A phenylalanine on a helix of pyrroline-5-carboxylate reductase, an enzyme of proline biosynthesis, is the most distinctive residue of this site: four hydrophobic side chains of the starting nanobody gather around it.

Target sequence: MKLGFIGAGNMGGAILRGYLSSGKIQPDDVFVCGRNMEKLEKLCHELEVHGCRTITELMEACDVILLGVKPNMFPEIMPQVAEKYEKNKVLVSMAAGITIENISEFVGPDAKIIRVMPNTPAMVKEAMTSVSRNANVEDECFSQVFDIFQSIGRAEEVDEQLIHCVIGVSGSSPAYTYMYIDALAEAAVHNGMDKEQAVIFAAQSVLGAAKMVLETGVDPVQLRINVCSPGGTTIEAVNTLQEKGFTELVQSGFQAAVEKSKRMSE

Starting nanobody: QVQLQESGGGLVQPGGSLRLSCIASGRISSDALMGWFRQVPGKERTFVSGILWGSGTTYYVNSVKGRFTISRDRAKNTVYLQMNSLKPEDTAVYYCAAIEWPNFRRYWGQGTQVTVSS

Computed backbone of the complex, before any changes:
């Protein structure tokens, strides 16, 4: 497999580094192009991957092409991709607001297109990535691309129609989680704990709770109940959070992200 | 917001020529891609040729390269597609499009029929 990156910013770079570190692809099979030649040369030297001067050069060399540019670049890059697209190539897009159909209008109705929505914990190999394909992508081809995103965390196939929901639940939720960690840490500081230590305690507790959900498969509500002994300290905190509207507050933040995502696609 | 109006379609024999025009109402961003897409009945609309509004850089799909020429007149807010050496497979409805930043907004014309037949 010859893998090409059109754009390797923060997210594209995290995917590239994560997949290379897995050992499942050799640097000699990886190709990158970008607008800033100085940054491109430094990246390619560091990772021992091939730099391409043009999108045309990259398209000619690669079987799987990751479109790692921001949405505003698509009017400039998609015509160049279309000039060199062939049915044996797979396009992988992570651009917000750009649908599989938008891309197929440039490269044709028979094109193999996968749309992904990773999140920023990819930088520590703990991403949650949604992966959506069109009907032209067969299982073997899909599995090749899916494996790339498994190298940076978890991946799940979803219908493209769910992309706005994915943004609300995993795309934006690292930010909600950082707010929660900070709130716990600041409360601990107010009660005499050192700030740096408070952040470690809060962050590790969040990590452990999430890991309990994923590894046990137990409903989060049941896990919450399981840590609440009668008359204990935990039930007092849970009751207070529920009375102050924790659930409604979180859902309101989720919905704001969803509505923004829908507006970006209009 | 941009409204687009195509003209210049018609019936032509194989080997003939047509010139399509697309007039835009409203301001077109210098970053925009202006271009032509075509649609055969029962199939999806697909890219034919485009021009970056600011730089004038042009693009063509392989099936039309060398036969079609896209150009623009910024003063008239107009994009042209000169179609030479027309073939029966070029028969389609041709749509003018403007694709702009931000948010990859796309504006379409109503389409103009091109028919290549003996």
């Amino acid at each position: 497999m010859k893998l090409g990156f059109i754009g390797a910013g923060n997210m594209g770079g995290a995917i590239l580094r994560g997949y290379l570190s897995s050992g499942k692809i050799q640097p000699d099979d990886v190709f990158v192009c970008g607008r800033n030649m100085e940054k491109l040369e430094k990246l390619c030297h560091e990772l021992e991957v091939h730099g391409c001067r043009t999108i045309t050069e990259l398209m000619e060399a690669c079987d799987v092409i990751l479109l790692g540019v921001k949405p505003n670049m698509f009017p400039e890059i998609m015509p160049q991709v279309a000039e060199k697209y062939e049915k044996n190539k797979v396009l992988v897009s992570m651009a917000a607001g750009i649908t599989i159909e938008n891309i197929s209008e440039f490269v044709g109705p028979d094109a193999k297109i996968i749309r992904v929505m990773p999140n920023t914990p990819a930088m520590v190999k703990e991403a949650m990535t949604s992966v959506s394909r069109n009907a032209n992508v067969e299982d073997e081809c899909f599995s090749q691309v899916f494996d790339i995103f498994q190298s940076i965390g978890r991946a799940e196939e979803v219908d493209e129609q769910l992309i706005h929901c994915v943004i609300g639940v995993s795309g934006s939720s690292p930010a909600y989680t950082y707010m929660y960690i900070d709130a716990l840490a600041e409360a601990a500081v107010h009660n005499g704990m050192d700030k740096e230590q408070a952040v470690i305690f809060a962050a590790q507790s969040v990590l452990g709770a999430a890991k309990m959900v994923l590894e046990t498969g137990v409903d989060p509500v049941q896990l919450r109940i399981n840590v609440c002994s009668p008359g204990g300290t935990t039930i007092e905190a849970v009751n207070t959070l529920q009375e102050k509207g924790f659930t409604e507050l979180v859902q309101s933040g989720f919905q704001a992200a969803v509505e923004k995502s829908k507006r970006m696609s209009e | 917001q941009v409204q687009l109006q195509e003209s210049g379609g018609g019936l032509v024999q194989p080997g003939g020529s047509l010139r399509l025009s697309c007039i835009a109402s409203g301001r077109i961003s210098s970053d925009a891609l202006m271009g032509w897409f075509r649609q055969v009945p029962g199939k999806e609309r697909t890219f034919v040729s485009g021009i970056l509004w600011g730089s004038g850089t042009t693009y063509y799909v392989n099936s039309v390269k060398g036969r079609f020429t896209i150009s623009r007149d910024r003063a008239k807010n107009t994009v042209y597609l000169q179609m030479n050496s027309l073939k029966p497979e070029d028969t389609a409805v041709y749509y003018c499009a403007a694709i702009e930043w931000p948010n990859f907004r796309r504006y379409w014309g109503q389409g103009t029929q091109v028919t290549v037949s003996s």

That residue is target Phe106, met by binder Leu33, Phe37, Phe47 and Ile99. Target Pro75 and Pro79 extend the nonpolar surface, with the acidic Glu76, Glu83 and Glu105 nearby. Residues are numbered sequentially along each chain, not by an antibody scheme. All structures are computed, and each replacement's effect is inferred from the modelled interface rather than measured.

## Trial 1: position 101

Changing binder tryptophan 101 to proline, in CDR3, is predicted to be strongly beneficial. Both residues rest against target Asn72, so the new contacts lie elsewhere in the loop: binder Pro102 gains a backbone-to-backbone hydrogen bond with Asn72, and binder Phe104 reaches target Phe106. Proline restricts the backbone and may hold the loop in a shape that fits the site. This variant becomes the incumbent, the best design so far.

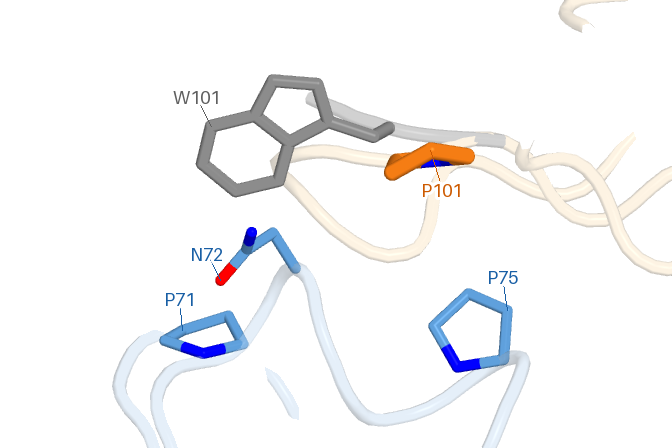
Tryptophan 101 (gray) to proline (orange), with target Pro71, Asn72 and Pro75 in blue. Dashes in these pictures mark polar contacts in a single prediction; only those that persist from model to model count as bonds in the text.

## Trial 2: position 104

Binder phenylalanine 104 to tryptophan, also in CDR3, is predicted to be deleterious. Phenylalanine lies against target Phe74, Pro75, Ile98, Asn102 and Phe106; tryptophan keeps these and adds Met78. The contacts alone do not explain the decline, although the larger ring may fit this mostly nonpolar patch less comfortably. Phenylalanine stays.

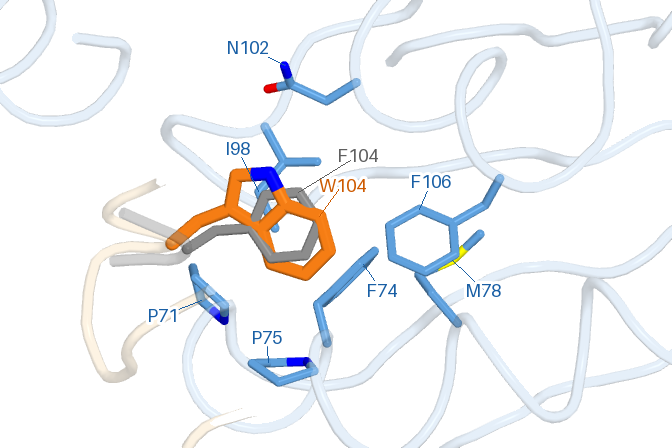
Phenylalanine 104 to tryptophan, with target Phe74, Pro75, Met78, Ile98 and Phe106.

## Trial 3: position 52

In CDR2, binder leucine 52 to valine is predicted to be strongly deleterious. Leucine leans on target Glu76, whereas valine makes no consistent contact. Shorter by a carbon and branched close to the backbone, valine probably cannot reach the target helix. The incumbent is unchanged.

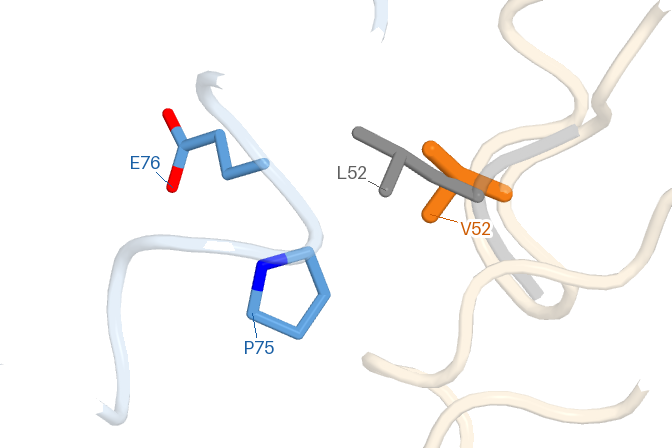
Leucine 52 to valine, with target Pro75 and Glu76.

## Trial 4: positions 52 and 59

Two CDR2 replacements, leucine 52 to glutamine and tyrosine 59 to glutamine, are together predicted to be beneficial. Position 52 trades its contact with target Glu76 for a hydrogen bond to the backbone of target Pro75, which an amide can donate and a leucine side chain cannot. Binder Gln59 covers target Pro79, Gln80 and Glu83, as tyrosine does.

Elsewhere, binder Lys65 gains a salt bridge with target Glu83, while also approaching the like charge of target Lys84. Neither replacement is tested alone, so the gain belongs to the pair, and both enter the incumbent.

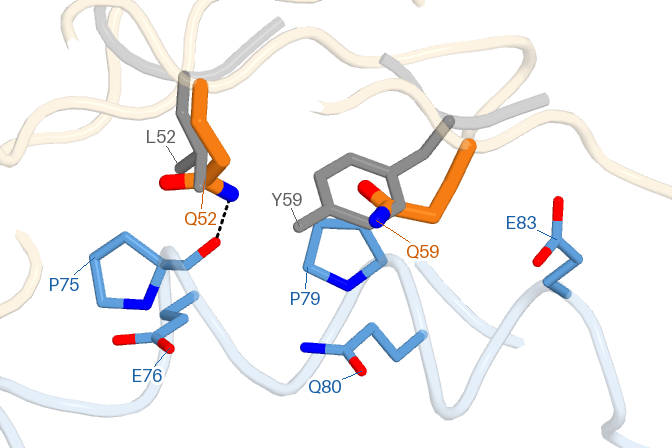
Leucine 52 and tyrosine 59 to glutamine, with target Pro75, Glu76, Pro79, Gln80 and Glu83.

## Trial 5: position 106

A strongly deleterious effect is predicted for binder arginine 106 to leucine, in CDR3. Arginine forms a salt bridge with target Glu105; with leucine, the nanobody cannot be placed reliably on the target. Putting a hydrophobic group in place of a charge partner may be responsible, but the uncertain structure cannot confirm this. Arginine is retained.

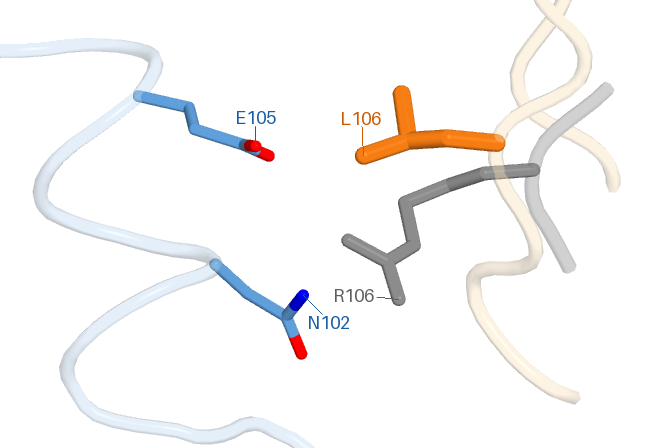
Arginine 106 to leucine, with target Asn102 and Glu105.

## Trial 6: position 106

At the same position, arginine 106 to serine is predicted to be deleterious. The salt bridge to target Glu105 disappears, and serine finds no lasting partner. The penalty is milder than with leucine, perhaps because a small polar group is better tolerated beside an acidic surface. The incumbent stands.

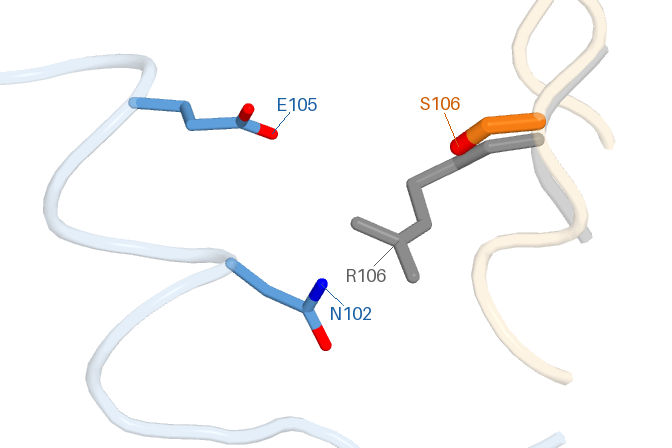
Arginine 106 to serine, with target Asn102 and Glu105.

## Trial 7: position 59

Binder glutamine 59 to isoleucine is predicted to be highly deleterious. Glutamine lies along target Pro79, Gln80 and Glu83, while the variant yields no trustworthy arrangement of the complex. Tyrosine and glutamine both cover this stretch, which suggests that it suits a longer side chain with a polar tip. Glutamine remains.

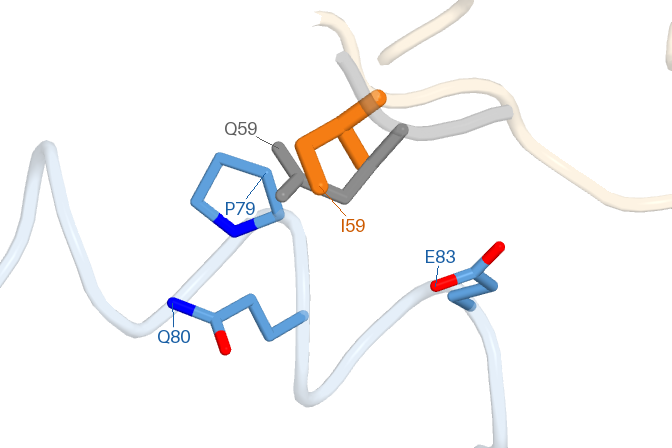
Glutamine 59 to isoleucine, with target Pro79, Gln80 and Glu83.

## Trial 8: position 52

For binder glutamine 52 to isoleucine, the predicted effect is strongly deleterious. The hydrogen bond to the target Pro75 backbone is lost, and isoleucine only grazes Pro75 and Glu76. Target Glu83 also loses its contact with binder Gln59 and its hydrogen bond with the backbone of binder Tyr60. Like valine, isoleucine branches at the beta carbon, a shape that seems poorly suited here. The replacement is discarded.

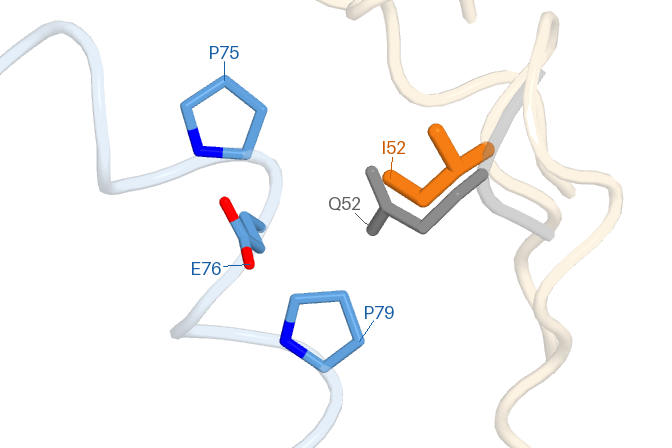
Glutamine 52 to isoleucine, with target Pro75, Glu76 and Pro79.

## Trial 9: position 102

In CDR3, binder proline 102 to alanine is predicted to be beneficial. Proline's backbone hydrogen bond with target Asn72 disappears, alanine makes no persistent contact, and binder Phe104 no longer meets target Phe106. These losses do not account for the gain; relief of strain from consecutive prolines is one possibility. Alanine is carried forward in the new incumbent.

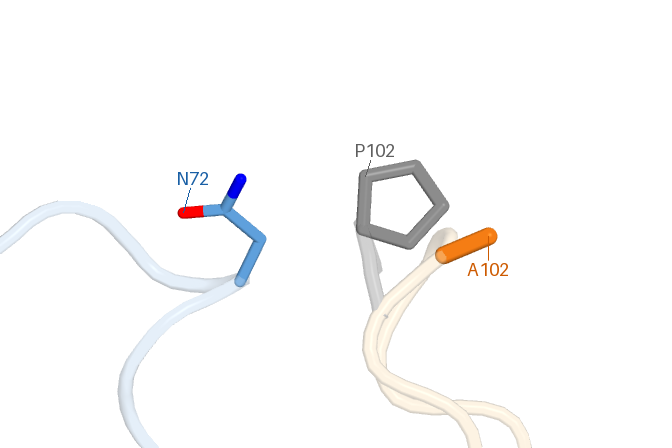
Proline 102 to alanine, with target Asn72.

## Trial 10: positions 101 and 106

Combining binder proline 101 to tyrosine with arginine 106 to glycine is predicted to be strongly deleterious. Proline's contact with target Asn72 gives way to a glancing contact between tyrosine and target Pro75. In this incumbent, arginine only brushes target Asn102, Ser265 and Glu266, and glycine holds no stable contact.

The nanobody shifts, separating binder Ile99 from target Phe106 and binder Phe104 from target Ile98. Removing proline and introducing glycine could each loosen CDR3, but their effects cannot be separated. Neither is kept.

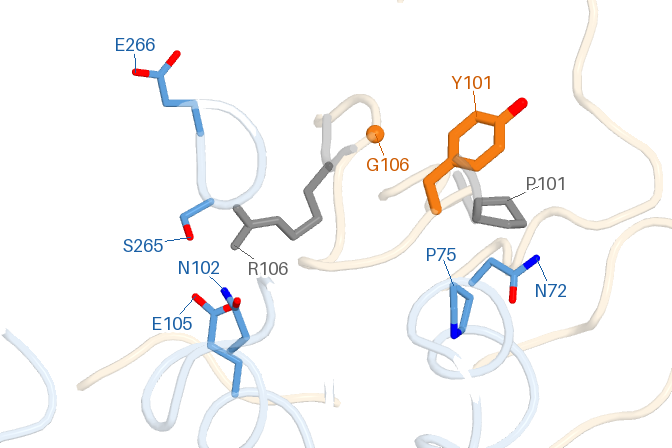
Proline 101 to tyrosine and arginine 106 to glycine, with target Asn72, Pro75, Asn102, Glu105, Ser265 and Glu266.

## Trial 11: position 104

Changing binder phenylalanine 104 to serine is predicted to be highly deleterious. The ring's contacts with target Phe74, Pro75, Ile98 and Asn102 vanish, leaving serine in marginal contact with target Met264 and Glu266. A small hydroxyl side chain presumably leaves the hydrophobic patch uncovered. The incumbent keeps its phenylalanine.

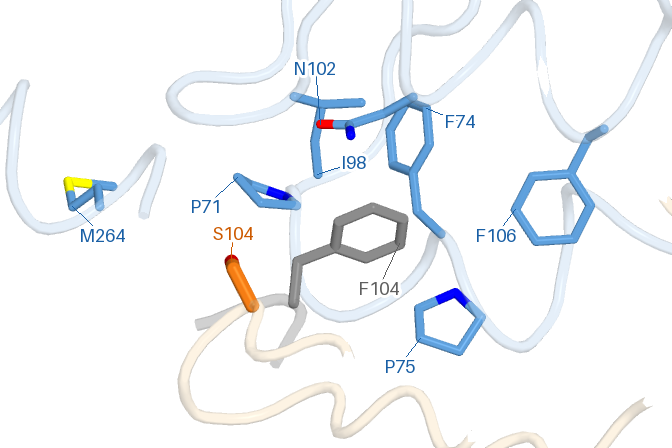
Phenylalanine 104 to serine, with target Phe74, Pro75, Ile98, Asn102 and Met264.

## Trial 12: position 33

A CDR1 replacement, leucine 33 to proline, is predicted to be strongly deleterious. Leucine spans target Pro75, Pro79 and Phe106 at the nonpolar centre of the site, and the variant has no dependable placement. Proline has less reach and lacks a backbone amide hydrogen, so it may both remove packing and distort the local fold. Leucine is retained.

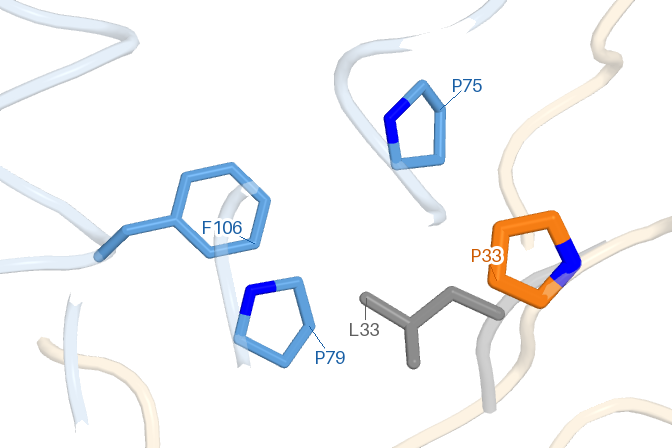
Leucine 33 to proline, with target Pro75, Pro79 and Phe106.

## Trial 13: position 104

A deleterious effect is predicted for binder phenylalanine 104 to alanine. Alanine still touches target Phe74 but gives up Pro75, Ile98 and Asn102. Its methyl group may preserve a little nonpolar packing, consistent with a smaller penalty than serine's. The incumbent is unchanged.

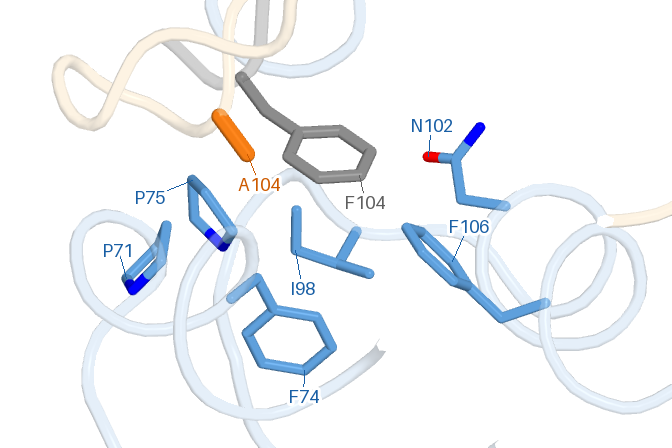
Phenylalanine 104 to alanine, with target Phe74, Pro75, Ile98 and Asn102.

## Trial 14: position 99

Binder isoleucine 99 to phenylalanine, in CDR3, is predicted to be strongly deleterious. Isoleucine sits against target Pro75 and Phe106, whereas the variant's position on the target is uncertain. Both side chains are hydrophobic, so size or shape is the likelier cause: a rigid ring may crowd the centre of the interface. Isoleucine stays.

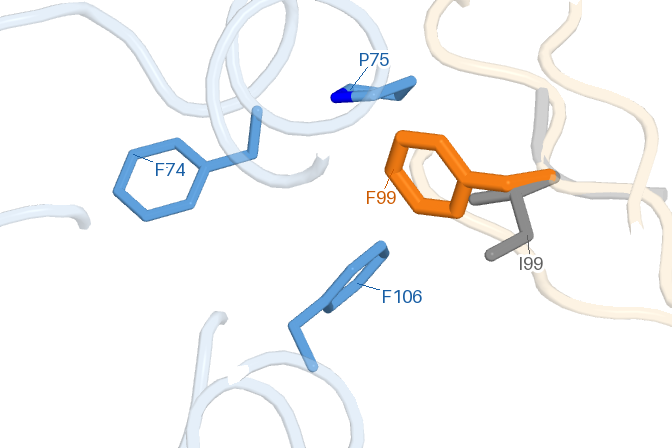
Isoleucine 99 to phenylalanine, overlaid on the incumbent's pose, with target Phe74, Pro75 and Phe106.

## The resulting design

The best design overall comes from trial 9 and carries leucine 52 to glutamine, tyrosine 59 to glutamine, tryptophan 101 to proline and proline 102 to alanine. Together these are predicted to be strongly beneficial relative to the start, and the interface is modelled with confidence.

Final sequence: QVQLQESGGGLVQPGGSLRLSCIASGRISSDALMGWFRQVPGKERTFVSGIQWGSGTTQYVNSVKGRFTISRDRAKNTVYLQMNSLKPEDTAVYYCAAIEPANFRRYWGQGTQVTVSS

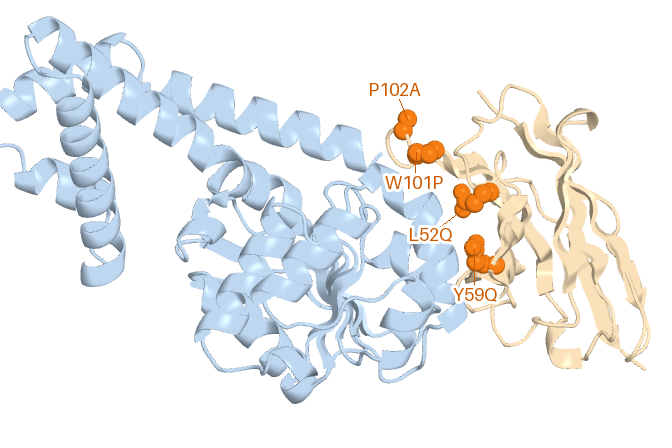
The whole final complex, with the target in pale blue, the binder in pale orange and side chains that differ from the start as orange spheres.

## What the predictions favor

The predictions favor a closely fitted hydrophobic centre. Binder Leu33 and Ile99 cover target Pro75 and Phe106, while binder Phe104 covers the patch around target Phe74 and Ile98 and outperforms both larger and smaller alternatives. The framework also takes part, although no trial varies it: binder Phe37 and Phe47 meet target Phe106, binder Glu44 hydrogen-bonds to target Ser104, and binder Arg45 and Lys65 pair with target Glu105 and Glu83, respectively.

Around this centre, the predictions favor long polar side chains on the binder: glutamines together at 52 and 59, and arginine at 106, even though its salt bridge is absent from the final model. In CDR3 they favor proline at 101 followed by alanine. They argue against beta-branched residues at 52 or 59, proline at 33, phenylalanine at 99, small residues or tryptophan at 104, and removal of the charge at 106.